Our target is a glucosaminidase domain-containing protein from Treponema sp.

Target sequence: MFDKGVCNESTLVAFFLQQNPTFPKQQITEIAKLYIKESNYEGINSDIAFAQMCLETGYLTFGNLVTPQMNNFCGLGAIDKDHPGESFESVQMGIRAHIQHLHAYSTPEDILIKNELIDNRYKWVKPRGKAQTIFELTKTWAMDSEYGNKIDRILNQMEFK

Starting nanobody, numbered sequentially along the chain: QVQLVESGGGLVQPGGSLRLSCAASGSTSELKIMGWYRQAPGKQRELVAHIRDFGSTYYADSVKGRFTISRDNAKNTVYLQMNSLKPEDTAVYYCNEPKVEPTGGPSRERIIGSSWGQGTQVTVSS

Co-folded model of the target and the binder:
């Protein structure tokens, strides 16, 4: 999870639109820019973060507890209909929270985030740095036994074909 | 074990205001979510509002703009300010603290139990 992402903005946008062709191109372009910018600033692989967003939101179709208006791209705090999860004031802040949450899983406690803390669930990730690879997100981030494999398949589609 | 004690209920005229309090005691080190449910006669208990430890709030549509939930983490107390009260707000109001666990991390959680207060009656009538 520590290598720099290899996909530029246009590659991310083209991939995303193959998966969700009716989504507004201008909107996904801005999201892709933000994922690259926010990920690189915190030392997080932007390809991994973007792939994870695609998996967690069903390519921004959402369709369950978290709604698009919440700007919650990784399911933070979602429980049930009475507790749909965290909301963020903007798309950028939602992406920043996602990157910070991924930072908590992938980065040792002595490496600090650089931006102001937006992820309200950051302090509950223990121990920090427990997921050094995407496969270690399996049964740490999500109980789905195929979670890391699902991210890996998305990465392969994004990066190599 | 968390114990919850509500206070502040009463009789009020339509358009009036009330402030409910809920004090938590016992095992209070991980009060991640606190909130209010209500139950009117002959109806099922329904969510009113909840607040997370960092202050994120959620409201039922029926009370948005009229009710405000807040929390004092130092006192382990949650408050419900109820303004512009209507007769349909008449119910027993229950404080709630769900015990949550991550389903694989803090990005998703599930409720594994709840603490409930005994309830406080709110009656809105002229």

Every structure and every effect on binding here is a computed prediction, presumably sensible but never measured.

## Mutant 1: F54T

With F54T, the binder's predicted affinity falls sharply. F54, in CDR2, rests against the target's N120 and K123, whereas the threonine mutant finds no reliable pose. Those contacts may help seat the starting design, so we keep it as the parent sequence.

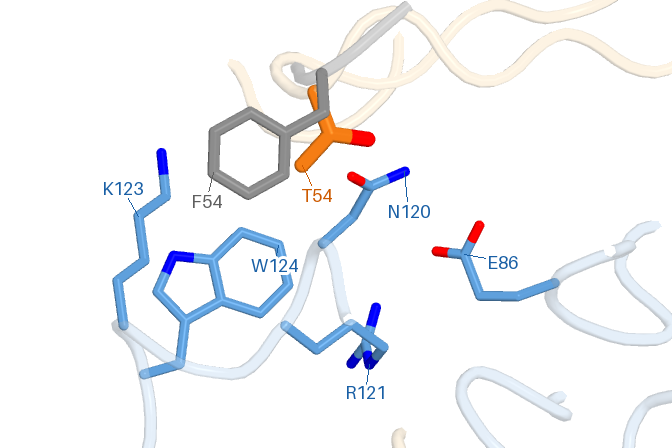
F54T near target N120 and K123, with the old side chain gray, the new one orange and target residues blue. In every panel, a dashed line is a polar contact in that particular model; only those that persist from model to model count as bonds in the text.

## Mutant 2: Y58R and I112L

Here we examine Y58R with I112L, and predicted binding is greatly diminished. In the parent sequence, CDR2's Y58 lies against target P84, while I112 in CDR3 has no steady partner. The mutant cannot be placed confidently. We might suspect the lost ring-on-proline packing, but neither change is tested alone.

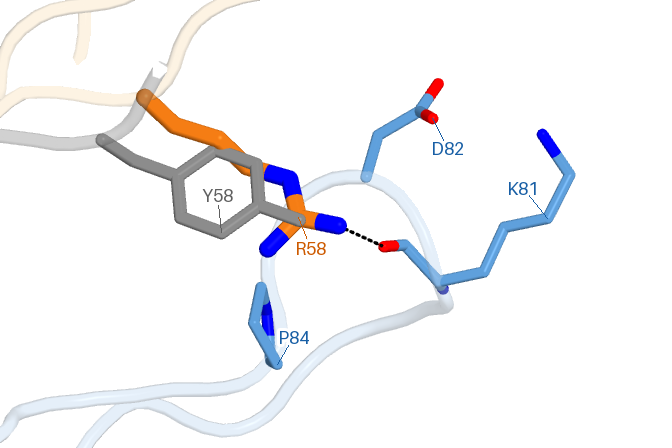
Y58R beside target K81, D82 and P84.

## Mutant 3: P98V

Swapped into the parent sequence, P98V boosts predicted binding. Proline and valine alike only graze target H83, so the effect may come from freeing the CDR3 backbone. The pose shifts: binder L31 replaces K32 against target W124, and F54 gains target E86 and R121, while binder D53 and F54 both let go of target K123. We carry P98V forward.

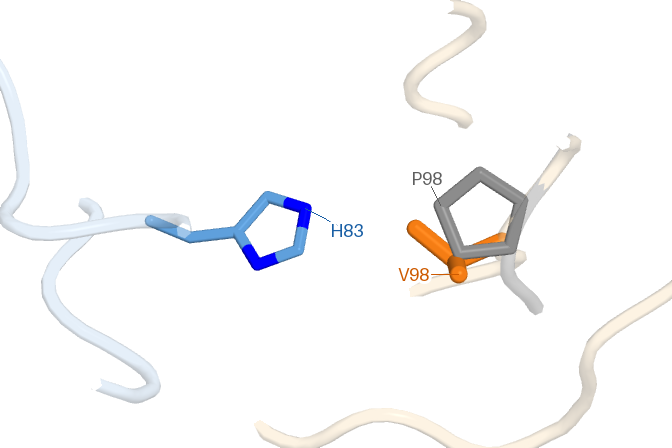
P98V beside target H83.

## Mutant 4: R108Q

Put simply, R108Q leaves the binder predicted to stick about as before. This CDR3 arginine leans on target L65 and A78, and glutamine retains only A78. Neither the charge nor the L65 contact seems important in this pose, and we keep the parent sequence.

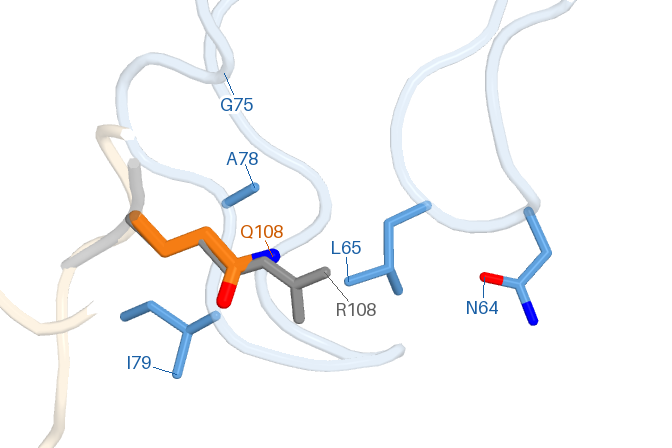
R108Q near target L65, A78 and I79.

## Mutant 5: T103D

With T103D, modelled affinity stays roughly where it was. T103, in CDR3, just brushes target Y105, and aspartate finds no steady partner, so there is probably little to lose. Binder R108 also slips off target A78. The change is not adopted.

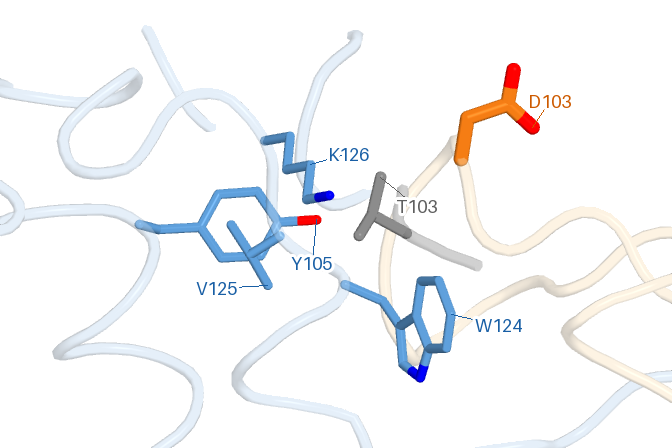
T103D near target Y105, W124 and K126.

## Mutant 6: Y58Q and G104Y

Next we examine Y58Q with G104Y, and computed binding is much weaker. We remove the ring lying on target P84 and add one where CDR3's G104 skims target W141. No convincing pose emerges. Lost packing or a crowded loop could each be responsible, and we drop both changes.

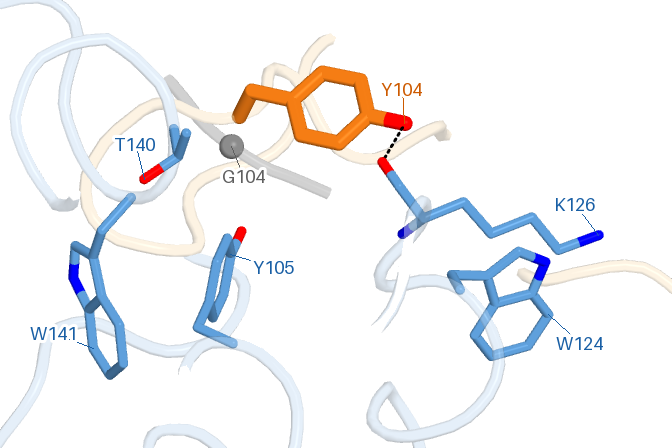
G104Y near target Y105, T140 and W141.

## Mutant 7: I33V and T103M

Introduced together, I33V and T103M severely impair predicted binding. In CDR1, valine still meets target H83, as isoleucine does, while methionine trades a faint touch on target Y105 for packing against T140. These contacts don't explain the loss, and the parent sequence stands.

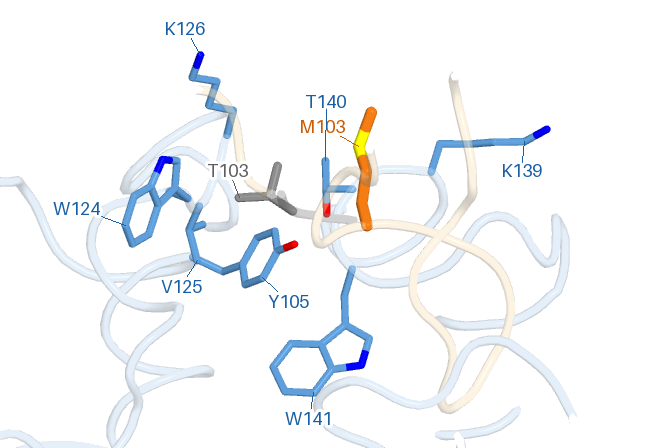
T103M near target Y105, T140 and W141.

## Mutant 8: S56H and P102M

In short, S56H with P102M makes the binder stick far less tightly in the prediction. CDR2's S56 hydrogen-bonds to target E86, whereas histidine bonds to the backbone of S87. In CDR3, methionine extends proline's contact with target W124 to R121 and V125. The pose shifts, taking binder F54 off target E86 and R121. Added packing evidently guarantees nothing, and we keep neither change.

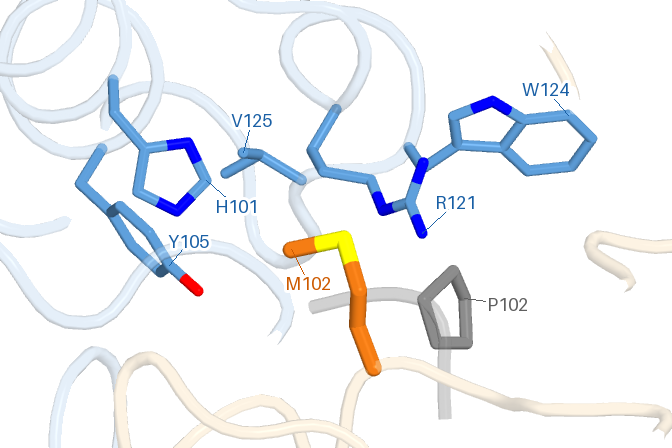
P102M near target R121, W124 and V125.

## Mutant 9: F54M

With F54M, expected affinity falls. Phenylalanine now touches target E86, N120 and R121, but methionine holds only N120. The pose moves, bringing binder V100 onto target I79. The flexible chain may be a poor substitute for the ring in this arrangement, so F54 stays.

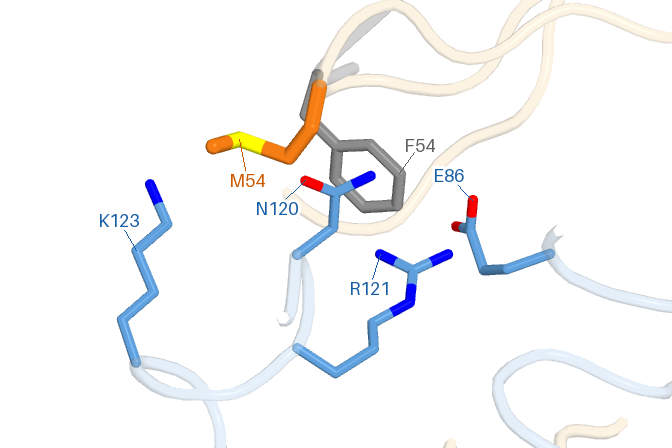
F54M near target E86, N120 and R121.

## Mutant 10: I33H

Now we examine I33H, which greatly diminishes predicted binding. Isoleucine sits against target H83, while histidine only skims I79, H83 and R121. A polar ring probably fits this spot less well than a branched hydrocarbon, and we discard it.

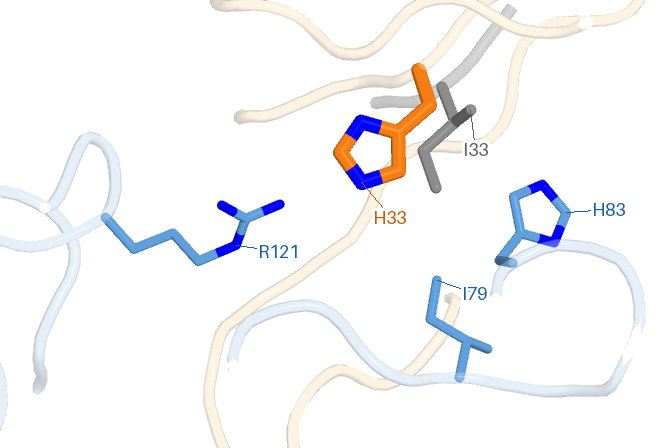
I33H near target I79, H83 and R121.

## Mutant 11: S56N

Placed in the parent sequence, S56N badly impairs modelled binding. Serine hydrogen-bonds to target E86, and with asparagine we get no trustworthy pose. The histidine mutant also fares poorly, albeit with a second change, so this position may need a small side chain. Serine stays.

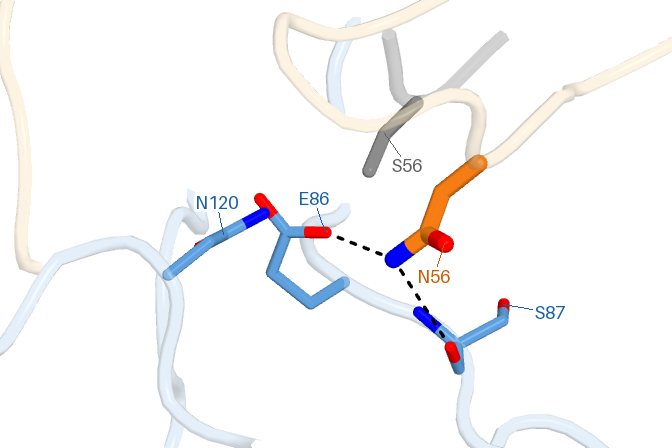
S56N near target E86, S87 and N120.

## Mutant 12: E101D and S107D

Put simply, E101D with S107D is predicted to make the binder stick more tightly. Both lie in CDR3, where position 101 has no steady contact before or after. S107 only grazes target W141 and A142, but aspartate settles against A142 and hydrogen-bonds to the M143 backbone, despite the like charge of target E56 nearby.

The pose shifts too, with binder R52 packing on target G85 and E86 as F54 leaves target E86 and R121. Carboxylates accept backbone hydrogen bonds well, though we cannot credit either change alone. Both go forward.

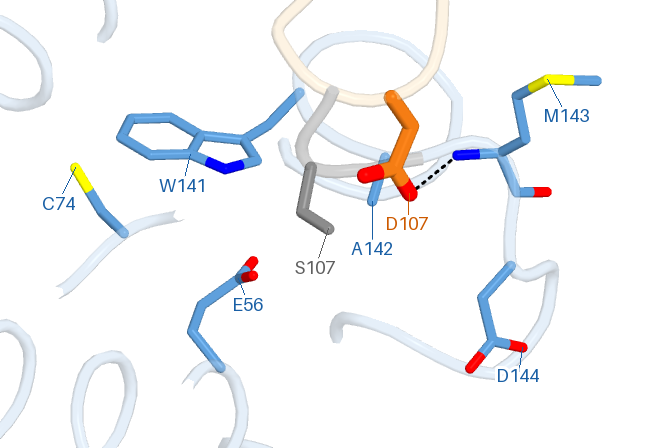
S107D near target E56, A142 and M143.

## Mutant 13: R108Q

With R108Q in this newer parent sequence, predicted affinity rises. Arginine and glutamine both lie against target M143, and binder F54 loses a contact with target L117, so the contacts offer no clear reason. Position 108 has different neighbours than in mutant 4, which may be why the same change now helps. We keep it.

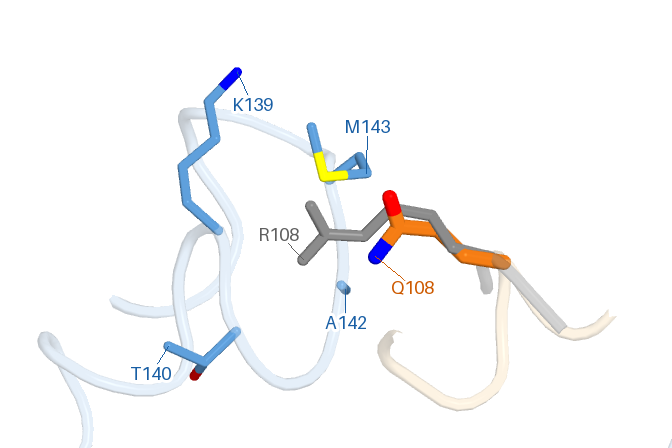
R108Q near target K139, A142 and M143.

## Mutant 14: R52Y

Here we examine R52Y, and computed binding is essentially unaffected. The CDR2 arginine hydrogen-bonds to the target backbone at G77 and G85 and forms a salt bridge with E86, while tyrosine makes only glancing contacts. Relief from repulsion by target R121 may compensate, as may new contacts from binder E30 and F54 to target W124. We retain R52.

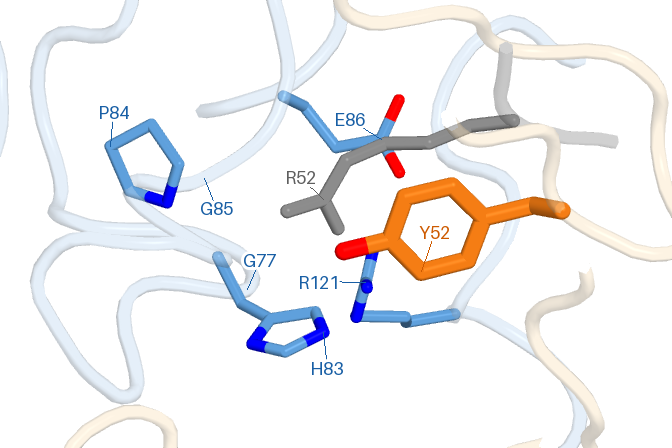
R52Y near target G77, G85, E86 and R121.

## Mutant 15: T103L

Swapped into the parent sequence, T103L impairs predicted binding. By now threonine rests on target W124, which leucine hardly reaches, and binder D107 loses its hydrogen bond to target M143. The larger side chain may unsettle the loop, so we leave it out.

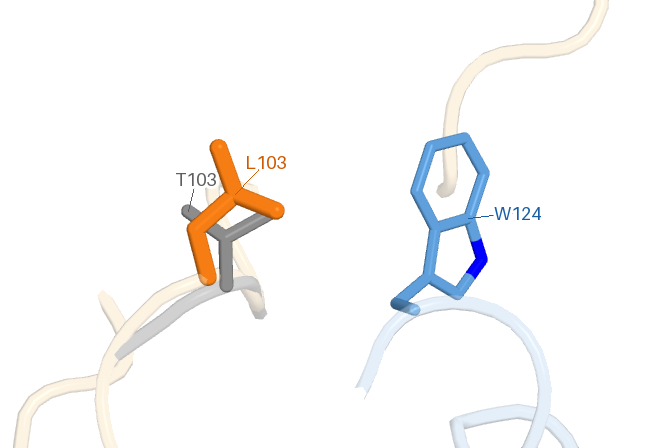
T103L beside target W124.

## Mutant 16: T103N

Quite simply, T103N is expected to make the binder stick far less tightly. Asparagine only brushes target W124 and K130, although binder P106 gains target L76 and H101. Together with leucine, this suggests that threonine's fit against W124 matters in the current pose. T103 stays.

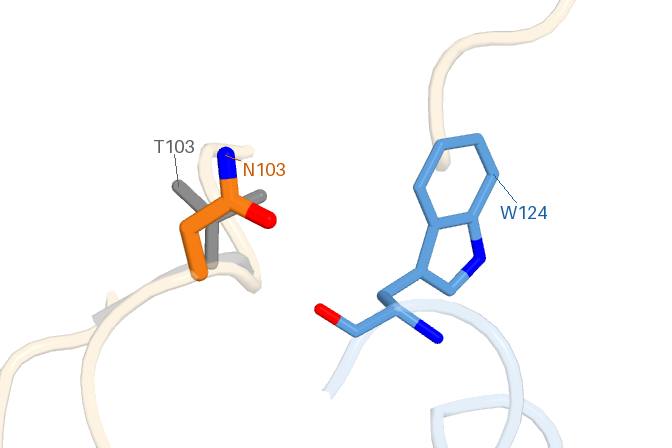
T103N beside target W124.

## Mutant 17: F54G and Q108F

With F54G and Q108F, modelled affinity rises. Glycine gives up the packing on target I118 and N120, while phenylalanine extends position 108's reach from target M143 to K139 and A142. Binder D107 gains a backbone hydrogen bond with target W141, and binder P106 meets target H101. A better-seated CDR3 may outweigh the lost CDR2 packing, but we cannot separate the changes. Both are kept.

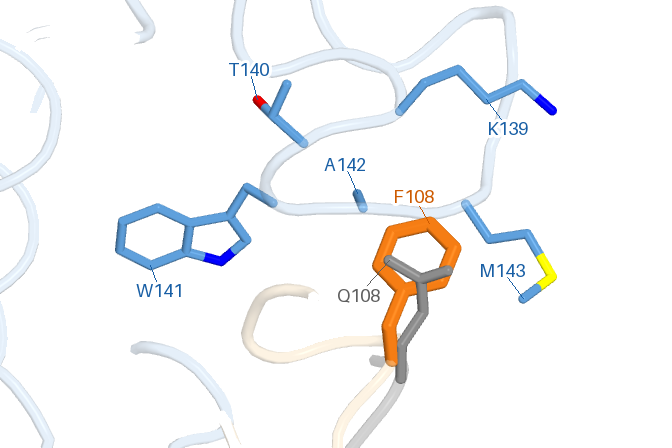
Q108F near target K139, A142 and M143.

## Mutant 18: G105N and P106Q

Here we examine G105N with P106Q, and predicted binding drops steeply. G105 passes lightly by target Y105, T140 and W141, and P106 nestles against target H101 and W141. The mutant has no dependable pose. Glycine and proline may shape this CDR3 turn, and we keep both.

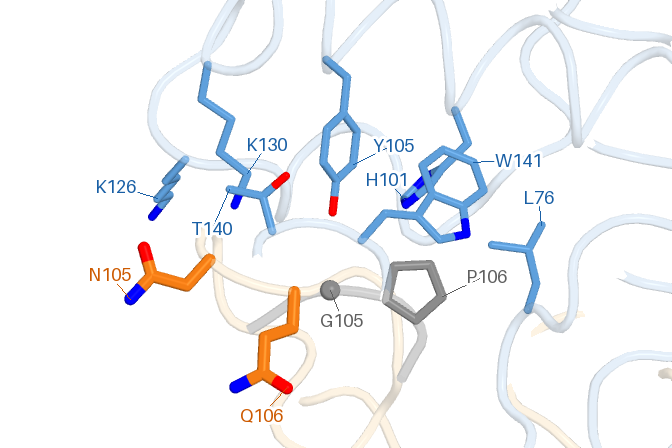
G105N and P106Q laid onto the parent sequence's pose, near target H101, Y105 and W141.

## What the predictions favor

The best design is mutant 17, predicted to bind far better than the start. It carries F54G, P98V, E101D, S107D and R108F.

Its sequence: QVQLVESGGGLVQPGGSLRLSCAASGSTSELKIMGWYRQAPGKQRELVAHIRDGGSTYYADSVKGRFTISRDNAKNTVYLQMNSLKPEDTAVYYCNEVKVDPTGGPDFERIIGSSWGQGTQVTVSS

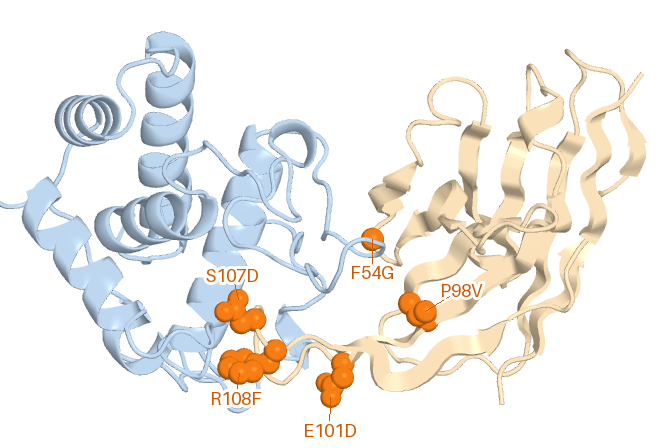
The final complex, with the target pale blue, the binder pale orange and side chains that differ from the start as orange spheres.

The predictions favor a CDR3 fitted to the target's K139 to M143 loop, with proline at 106, a hydrogen-bonding aspartate at 107 and an uncharged side chain at 108, aromatic in the best design. Binder L31, P102 and T103 cover target W124, binder V100 and I111 offer hydrophobic surface to target I79, and binder E109 pairs with target R121.

Along the target's D82 to S87 loop, they favor isoleucine at binder position 33, a small serine at 56 and probably tyrosine at 58, with hydrogen bonds from binder Y37, H50 and R52. Position 52 also tolerates tyrosine, and 54 can lose its ring, at least as glycine alongside F108.

They argue against histidine at 33, larger residues at 56, threonine or methionine at 54, leucine or asparagine at 103, and replacing the glycine and proline at 105 and 106 together. Several of these lessons come from paired changes, and any may depend on the pose.